An exposed isoleucine sits in the middle of this binding site, on a helix that surrounds it with threonines, a lysine and a tyrosine. It belongs to the target, a LuxR C-terminal-related transcriptional regulator from Sutterella wadsworthensis, of which the sequence here may be a single domain.

Target: MRPYLTHNQVLSLTGREREVIDLAVKGMQNKDIADLLGISVTTVKIYRANAFQKLGVNTILAASQFLARAENSLEQ

Starting minibinder, 76 residues: PSLENVSEEEIEAFLAEVEEGVKDPNLSNEEKSRLLNKMAIYMELLERDPSFDPKLKEKAKRVSEAFLEAFFPGAQ

Backbone model:
């Protein structure tokens, strides 16, 4: 069985990485994400970097598009 | 989280590993990901537990930021 690459990459995100990237694609700045989650800006940046690497993207726009494709593939 | 029993000495050894990674122009994507995952774990631990030396927390922040600037400028 071979899952979709897009789906597997999203599944590799930890809960914190997913929380951070979801907020970032909604347009929240790192300092606001940090305040909301009760962690430092540095830690937000770490989660963001790791999420980007796991998704194979390097911009928030690309991350947003990637996540949208992953949600559409759940119907298959 | 299950991060009890991590010592300051273990964190210091890891930060030294990250500093060596910053200097390595051939650092693999697999190593970058491994370092990022552990950086996030240790940063959250240091931020949540006030018993750790504040100087260690500041060092971890500085070392993490250097790594991010070197390898993940687009995630900042």
């Amino acid at each position: 069985m071979r899952p979709y690459l897009t789906h597997n990459q999203v599944l590799s995100l930890t809960g914190r990485e997913r929380e951070v990237i979801d907020l970032a694609v909604k347009g929240m700045q790192n300092k606001d994400i940090a305040d909301l989650l009760g962690i430092s800006v540095t830690t937000v940046k770490i989660y963001r970097a790791n999420a980007f690497q796991k998704l194979g993207v390097n911009t928030i726009l690309a991350a947003s598009q990637f996540l949208a494709r992953a949600e559409n593939s759940l119907e298959q | 989280p299950s991060l009890e029993n991590v010592s300051e000495e273990e964190i210091e050894a890891f930060l030294a590993e990250v500093e060596e990674g910053v200097k390595d122009p051939n650092l693999s994507n697999e190593e970058k990901s491994r370092l990022l995952n552990k950086m996030a774990i240790y940063m959250e631990l240091l931020e949540r537990d006030p018993s750790f030396d504040p100087k260690l927390k500041e060092k971890a922040k500085r070392v993490s930021e250097a790594f991010l600037e070197a390898f993940f400028p687009g995630a900042q």

All structures and binding effects here are computed rather than measured, so they may be mistaken.

From the binder's second helix, M39 and M43 rest against that isoleucine, target I46, while E44 and E47 reach polar groups nearby. The third helix brings E65 and L68 to target K45, and the tail lies along target A49 and F52. Residues below are the binder's unless identified as the target's.

What happens when the starting design takes N29D, N37D and S64I? The mutant is predicted to bind more tightly and becomes the best design so far. On the third helix, S64 only grazed the target, whereas I64 settles against target I46. D29 and D37 preserve the hydrogen bonds to target Q53 and N50, although D37 approaches the like charge of target E17. The added nonpolar contact is a plausible cause, but no mutation is tested alone.

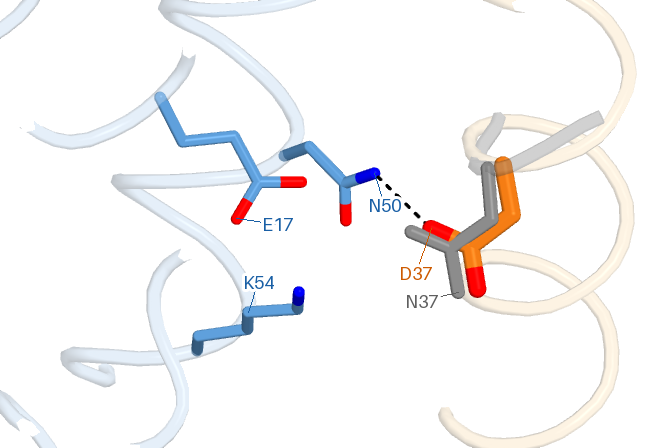
N37D beside target E17, N50 and K54, with the old side chain gray, the new one orange and target residues blue. Dashes in these pictures mark polar contacts in a single prediction; some don't hold up in repeat predictions, and the text doesn't count them.

How does that design respond to E44V, F72H, G74V and A75W? Predicted binding is far weaker, so the mutations are dropped. Valine cannot make the hydrogen bond that E44 formed with target Y47. In the tail, W75 loses alanine's backbone hydrogen bond to target R48 and finds no lasting contact, while H72 moves from target Q53 toward F52.

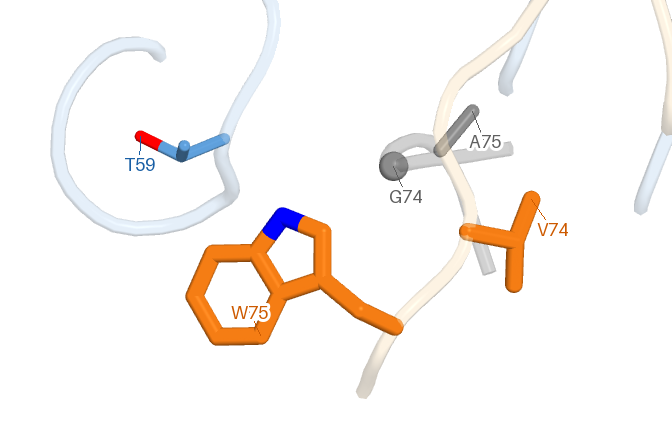
A75W and G74V near target T59, with the old binder laid onto the new pose.

What about M39L, E65S, L68Q and G74N? This mutant is predicted to bind far more weakly and is discarded. It cannot be placed reliably on the target, so its contacts are unknown. Serine cannot reproduce the salt bridge from E65 to target K45, and glutamine puts a polar group where L68 met target I46, either of which might contribute.

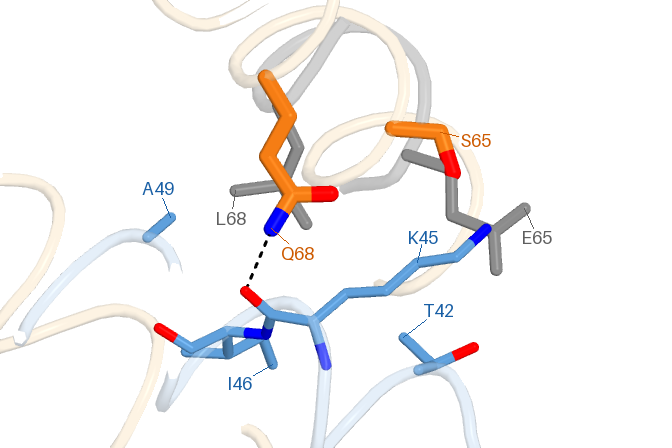
L68Q and E65S with target T42, K45, I46 and A49.

Do L36F, E47A and L68I make a difference? Predicted binding stays about the same, and they are not kept. F36 extends its reach to target I46 and I68 to target A49, but A47 gives up the hydrogen bond to target S40. Extra nonpolar contact may offset the polar loss.

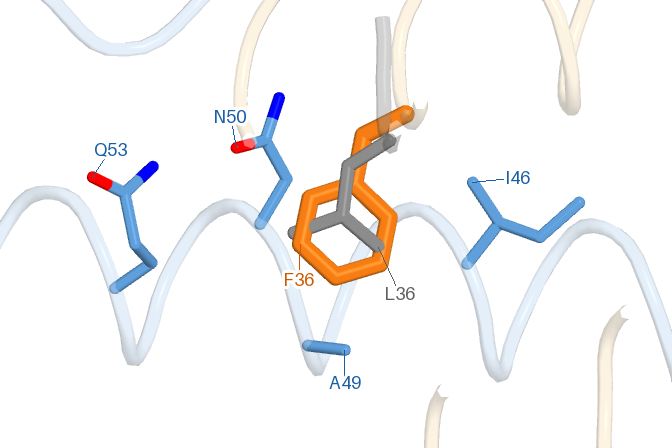
L36F among target I46, A49, N50 and Q53.

What follows from P1S, S7T, E9A and K57V? The mutant is predicted to bind more tightly and replaces the best design so far. These positions, in the opening loop and the first and third helices, have no lasting target contact before or after. Elsewhere, E47 regains hydrogen bonds to target T43 and the S40 backbone, and I64 also meets target T42. An indirect effect on the fold is possible, but the contacts do not reveal how it arises.

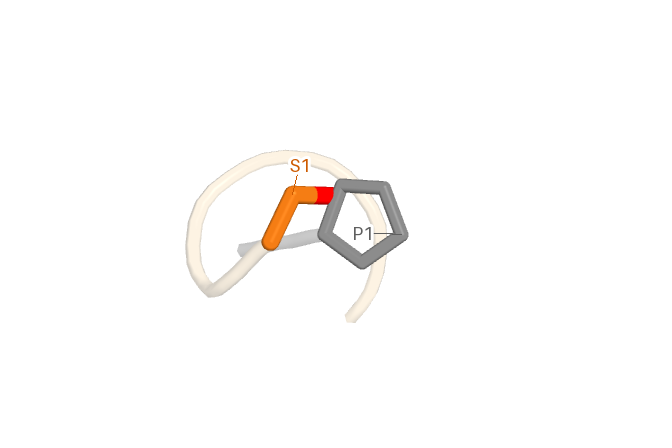
P1S, with no target residue near enough to draw.

How does this new design fare with E65M, L68Y and F72W? It is predicted to bind far more weakly, and the mutations are set aside. M65 still touches target K45, but lacks both the salt bridge and the hydrogen bond to target T42. Y68 leaves target I46 for A49, while W72 keeps phenylalanine's partners. The third helix therefore seems the likelier source of the loss.

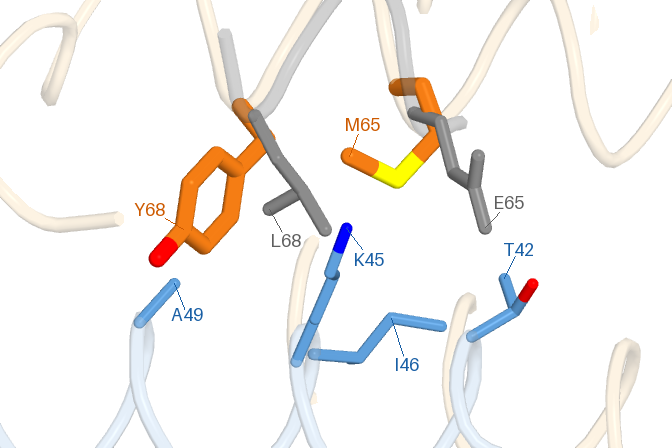
L68Y and E65M facing target T42, K45, I46 and A49.

What do D29M, M39F, A40L and E44P do, all in the second helix? They weaken predicted binding and are dropped. F39 and L40 maintain nonpolar contact, but M29 loses the backbone hydrogen bond to target Q53. P44 forfeits glutamate's salt bridge to target R16 and hydrogen bond to target Y47. Lacking a backbone NH, proline may also disturb the helix.

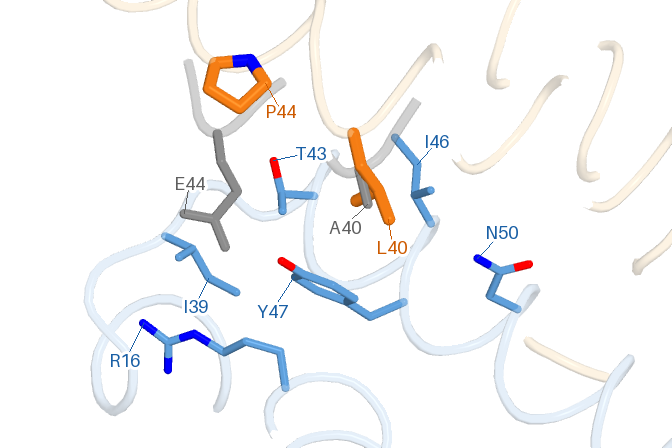
A40L and E44P near target R16, T43, I46 and Y47.

Where do D37N, L45V and E58A leave the design? It is predicted to bind about as tightly, so nothing is carried forward. N37 keeps the hydrogen bond to target N50 without placing a negative charge by target E17, and the other positions stay off the interface. That repulsion apparently costs little.

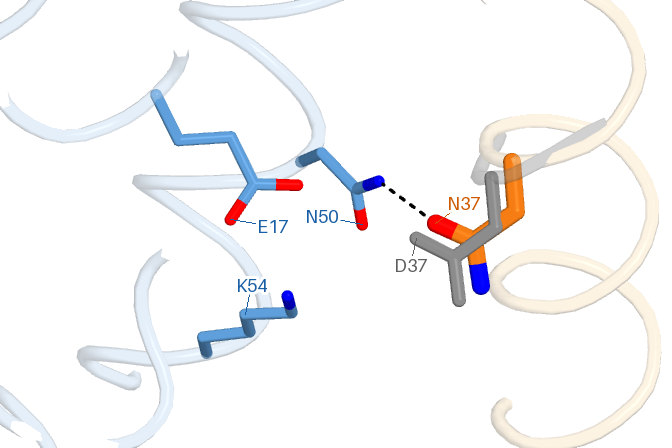
D37N beside target E17, N50 and K54.

What is the effect of A40L, E44Y and E65L? Modelled binding is far weaker, and the mutant is discarded. Replacing both glutamates removes the salt bridges to target R16 and K45. The binder shifts, bringing L40 to target L55 and L65 to target A63, which suggests that the charged pairs help fix its position.

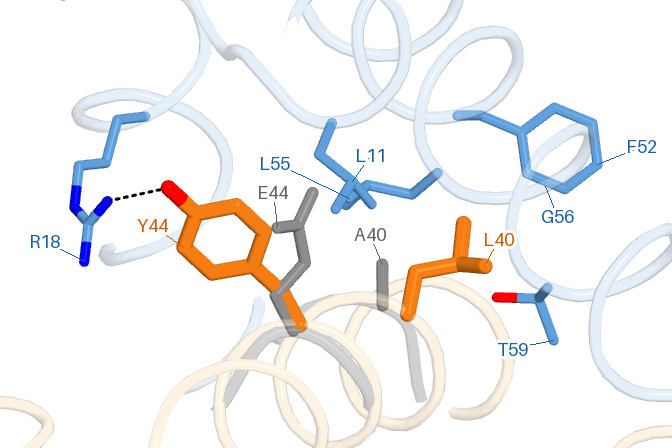
E44Y and A40L near target R18, F52 and L55, with the old binder laid onto the new pose.

How do L36H, E65N, A75Q and Q76D compare with the best design so far? The mutant is predicted to bind far more weakly and is not kept. H36 adds hydrogen bonds to target N50 and the I46 backbone, but N65 loses the salt bridge to target K45, and the tail loses its backbone bonds to target R48 and N30. Histidine's new bonds may not repay those losses and the cost of shedding water.

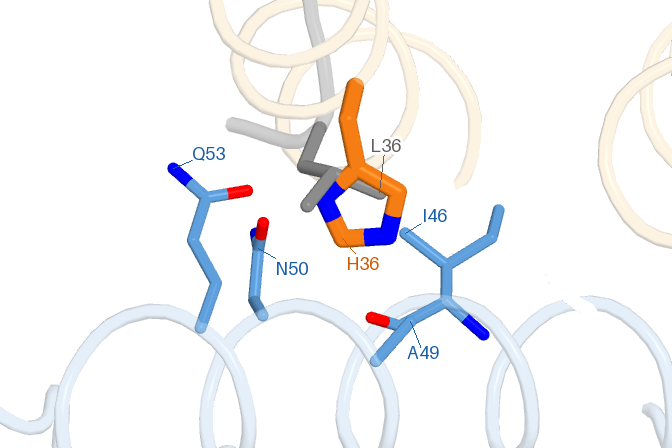
L36H among target I46, A49, N50 and Q53.

What comes of D37N, K61E and E65D? Predicted binding is essentially unchanged, and the best design so far stands. The shorter D65 no longer reaches target T42 but still pairs with target K45. E61 leans on target T42 as lysine did, and N37 still bonds to target N50. The hydrogen bond from position 65 to the threonine seems dispensable here.

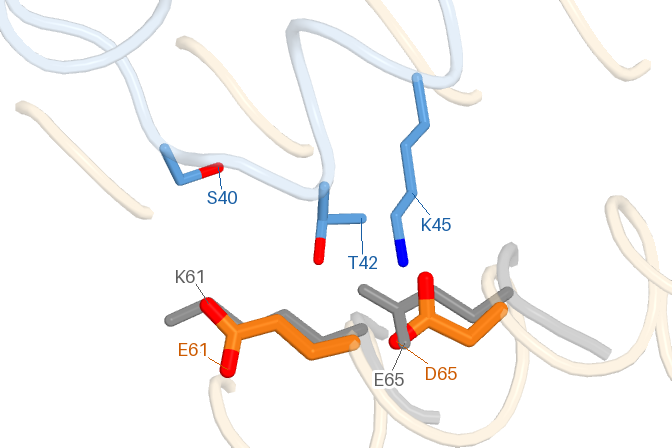
E65D and K61E near target S40, T42 and K45.

What if A40M, E44Y, A75I and Q76W come together? Binding is predicted to be far weaker, so they are dropped. M40 and I75 broaden their contacts, but Y44 loses glutamate's hold on target R16, T43 and Y47, and W76 loses the backbone bond to target N30. Added bulk appears a poor exchange for these polar links.

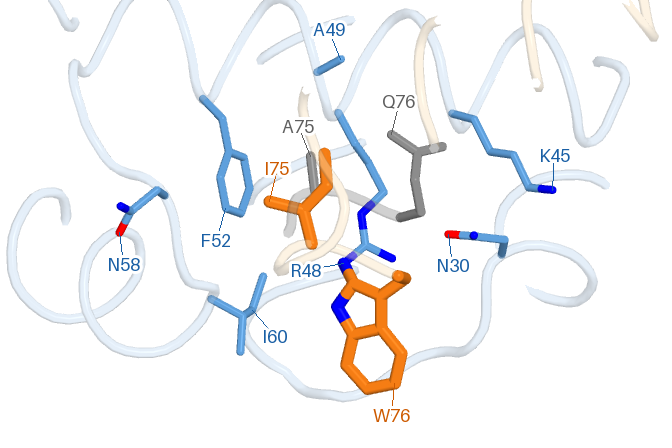
A75I and Q76W by target N30, R48, A49 and F52.

How does a mutant with K61E, E65Q and F72Y behave? It is predicted to bind about equally well and is not adopted. Q65 replaces the salt bridge to target K45 with a hydrogen bond, and E61 only brushes target T42. Y72 retains phenylalanine's contacts and adds a hydrogen bond to target Q53, perhaps in compensation.

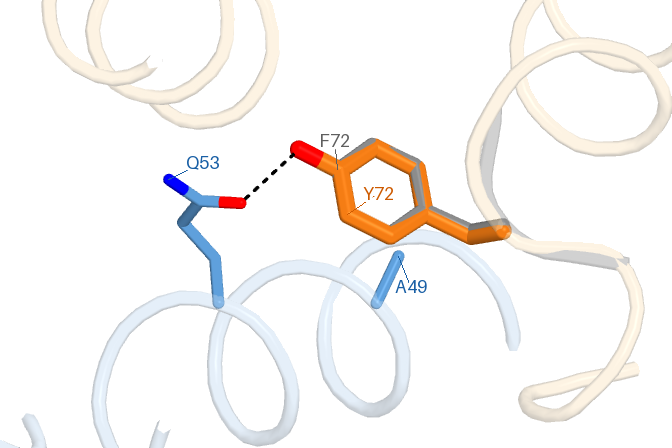
F72Y next to target A49 and Q53.

What results from A40V, E44W and E65N? The mutant is predicted to bind more weakly and is set aside. V40 adds contact with target I46, but W44 finds no stable partner in place of target R16 and Y47, and N65 offers target K45 only a hydrogen bond. Losing both charges probably outweighs the gain.

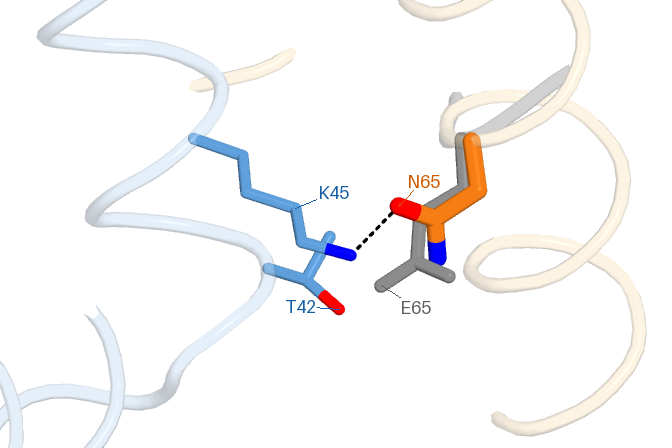
E65N with target T42 and K45.

Which way do D29K, E65Q and Q76E move the design? It is predicted to bind more weakly, so they are not kept. E76 takes over the salt bridge to target K45, but K29 loses the backbone bond to target Q53, and L68 and A75 slip off target I46 and F52. Since Q65 was tolerated in other company, the remaining mutations or the combination may be responsible.

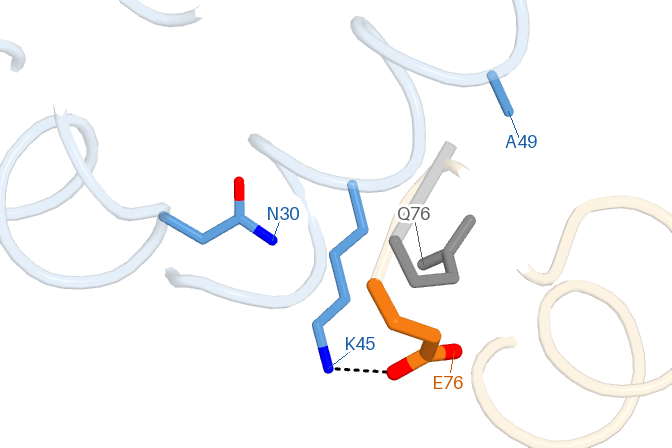
Q76E near target N30, K45 and A49.

What happens with D37E, A40R, E65L and L68Q? Predicted binding is far weaker, and the mutant is dropped. No dependable bound arrangement emerges, so explanations are tentative. Arginine brings bulk and positive charge near target R16, where A40 sat against target Y47, and the third helix loses both its acid for target K45 and its leucine against target I46.

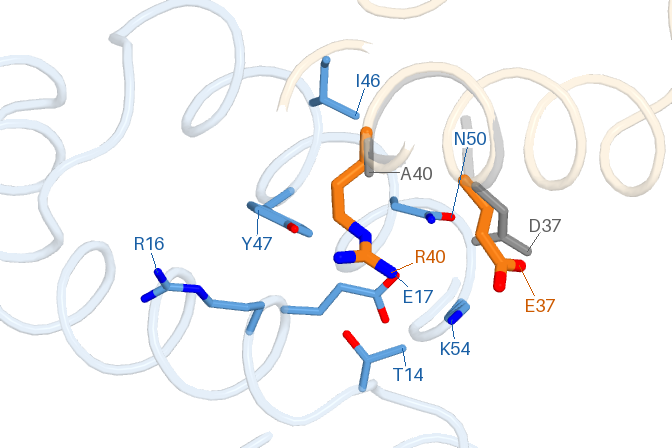
D37E and A40R near target R16, E17, Y47 and N50, with the mutant laid onto the earlier design's pose.

How do K32H, L36Q, D37L and Q76K fare? The mutant is predicted to bind far more weakly and is discarded. Q36 trades leucine's snug contact with target A49 and N50 for hydrogen bonds, while L37 cannot bond to target N50 as aspartate did. H32 remains peripheral and K76 keeps its backbone bond to target N30, so reversing the nonpolar and polar roles of 36 and 37 may be the problem.

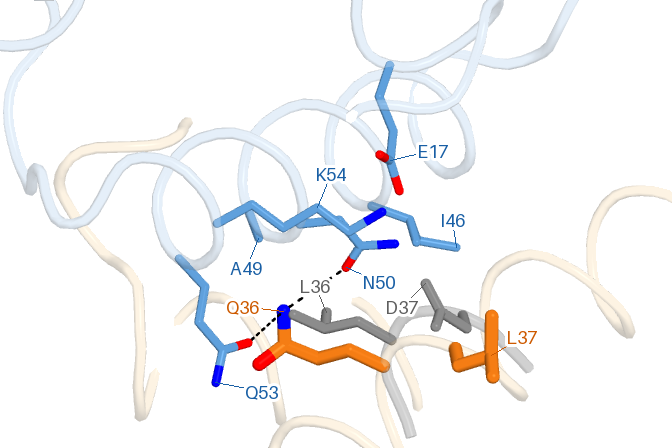
L36Q and D37L by target E17, A49, N50 and Q53.

What do K32R, I64V, E65T and L68F bring? They give far weaker predicted binding and are left behind. With no trustworthy placement, there are no new contacts to explain it. I64, E65 and L68 covered target T42, K45 and I46, and reshaping them together while removing the charge may spoil that fit.

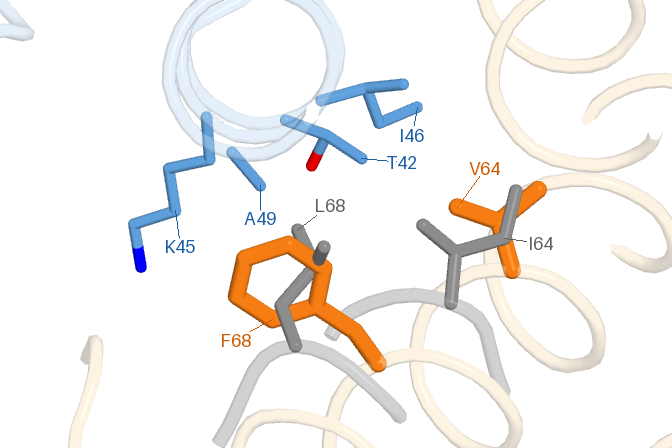
L68F and I64V with target T42, K45, I46 and A49.

What is expected of D37Q, A40Y, E44Y and F72I? This mutant is predicted to bind far more weakly and is not adopted. Y40 adds contact with target I46, and I72 exchanges target Q53 for F52. However, Q37 loses the hydrogen bond to target N50, and Y44 disengages from target R16 and Y47, plausibly loosening the second helix.

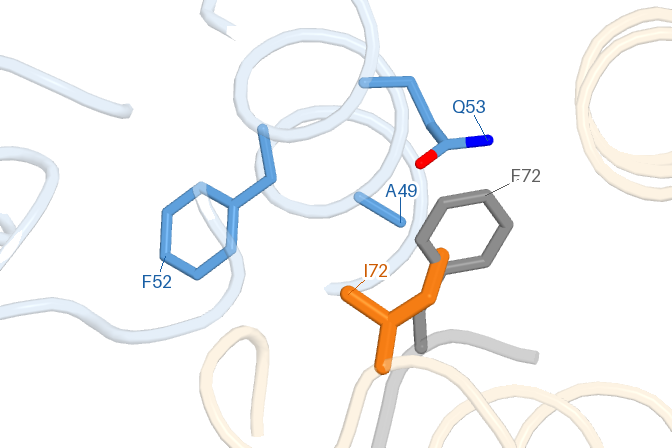
F72I beside target A49, F52 and Q53.

The best design overall carries N29D, N37D and S64I together with P1S, S7T, E9A and K57V. It is predicted to bind more tightly than the start, with a confidently modelled interface.

Its sequence: SSLENVTEAEIEAFLAEVEEGVKDPNLSDEEKSRLLDKMAIYMELLERDPSFDPKLVEKAKRVIEAFLEAFFPGAQ

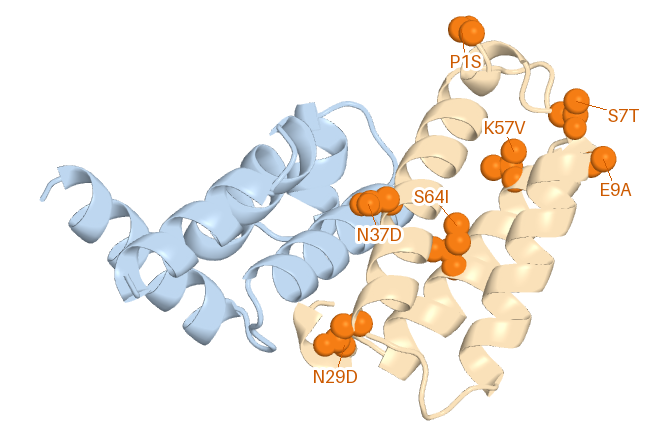
The final complex, with the target pale blue, the binder pale orange and side chains that differ from the start as orange spheres.

The predictions favor a nonpolar center with a polar rim. M39, M43, I64 and L68 surround target I46, while L36 and F72 cover target A49. Phenylalanine at 36, isoleucine at 68 and tyrosine at 72 appear tolerated. At the rim, they favor glutamate at 44 for target R16 and Y47, aspartate or asparagine at 37 for target N50, and an acid at 65 for target K45, though glutamine can sometimes serve. The tail's backbone bonds to target R48 and N30 seem worth preserving, whereas E47 appears replaceable.

They disfavor nonpolar or aromatic replacements for E44, larger residues at 40, polar ones at 36, and glutamine or aromatic rings at 68. Each of these was tried only alongside other mutations, so the warnings describe patterns across mutants rather than isolated effects.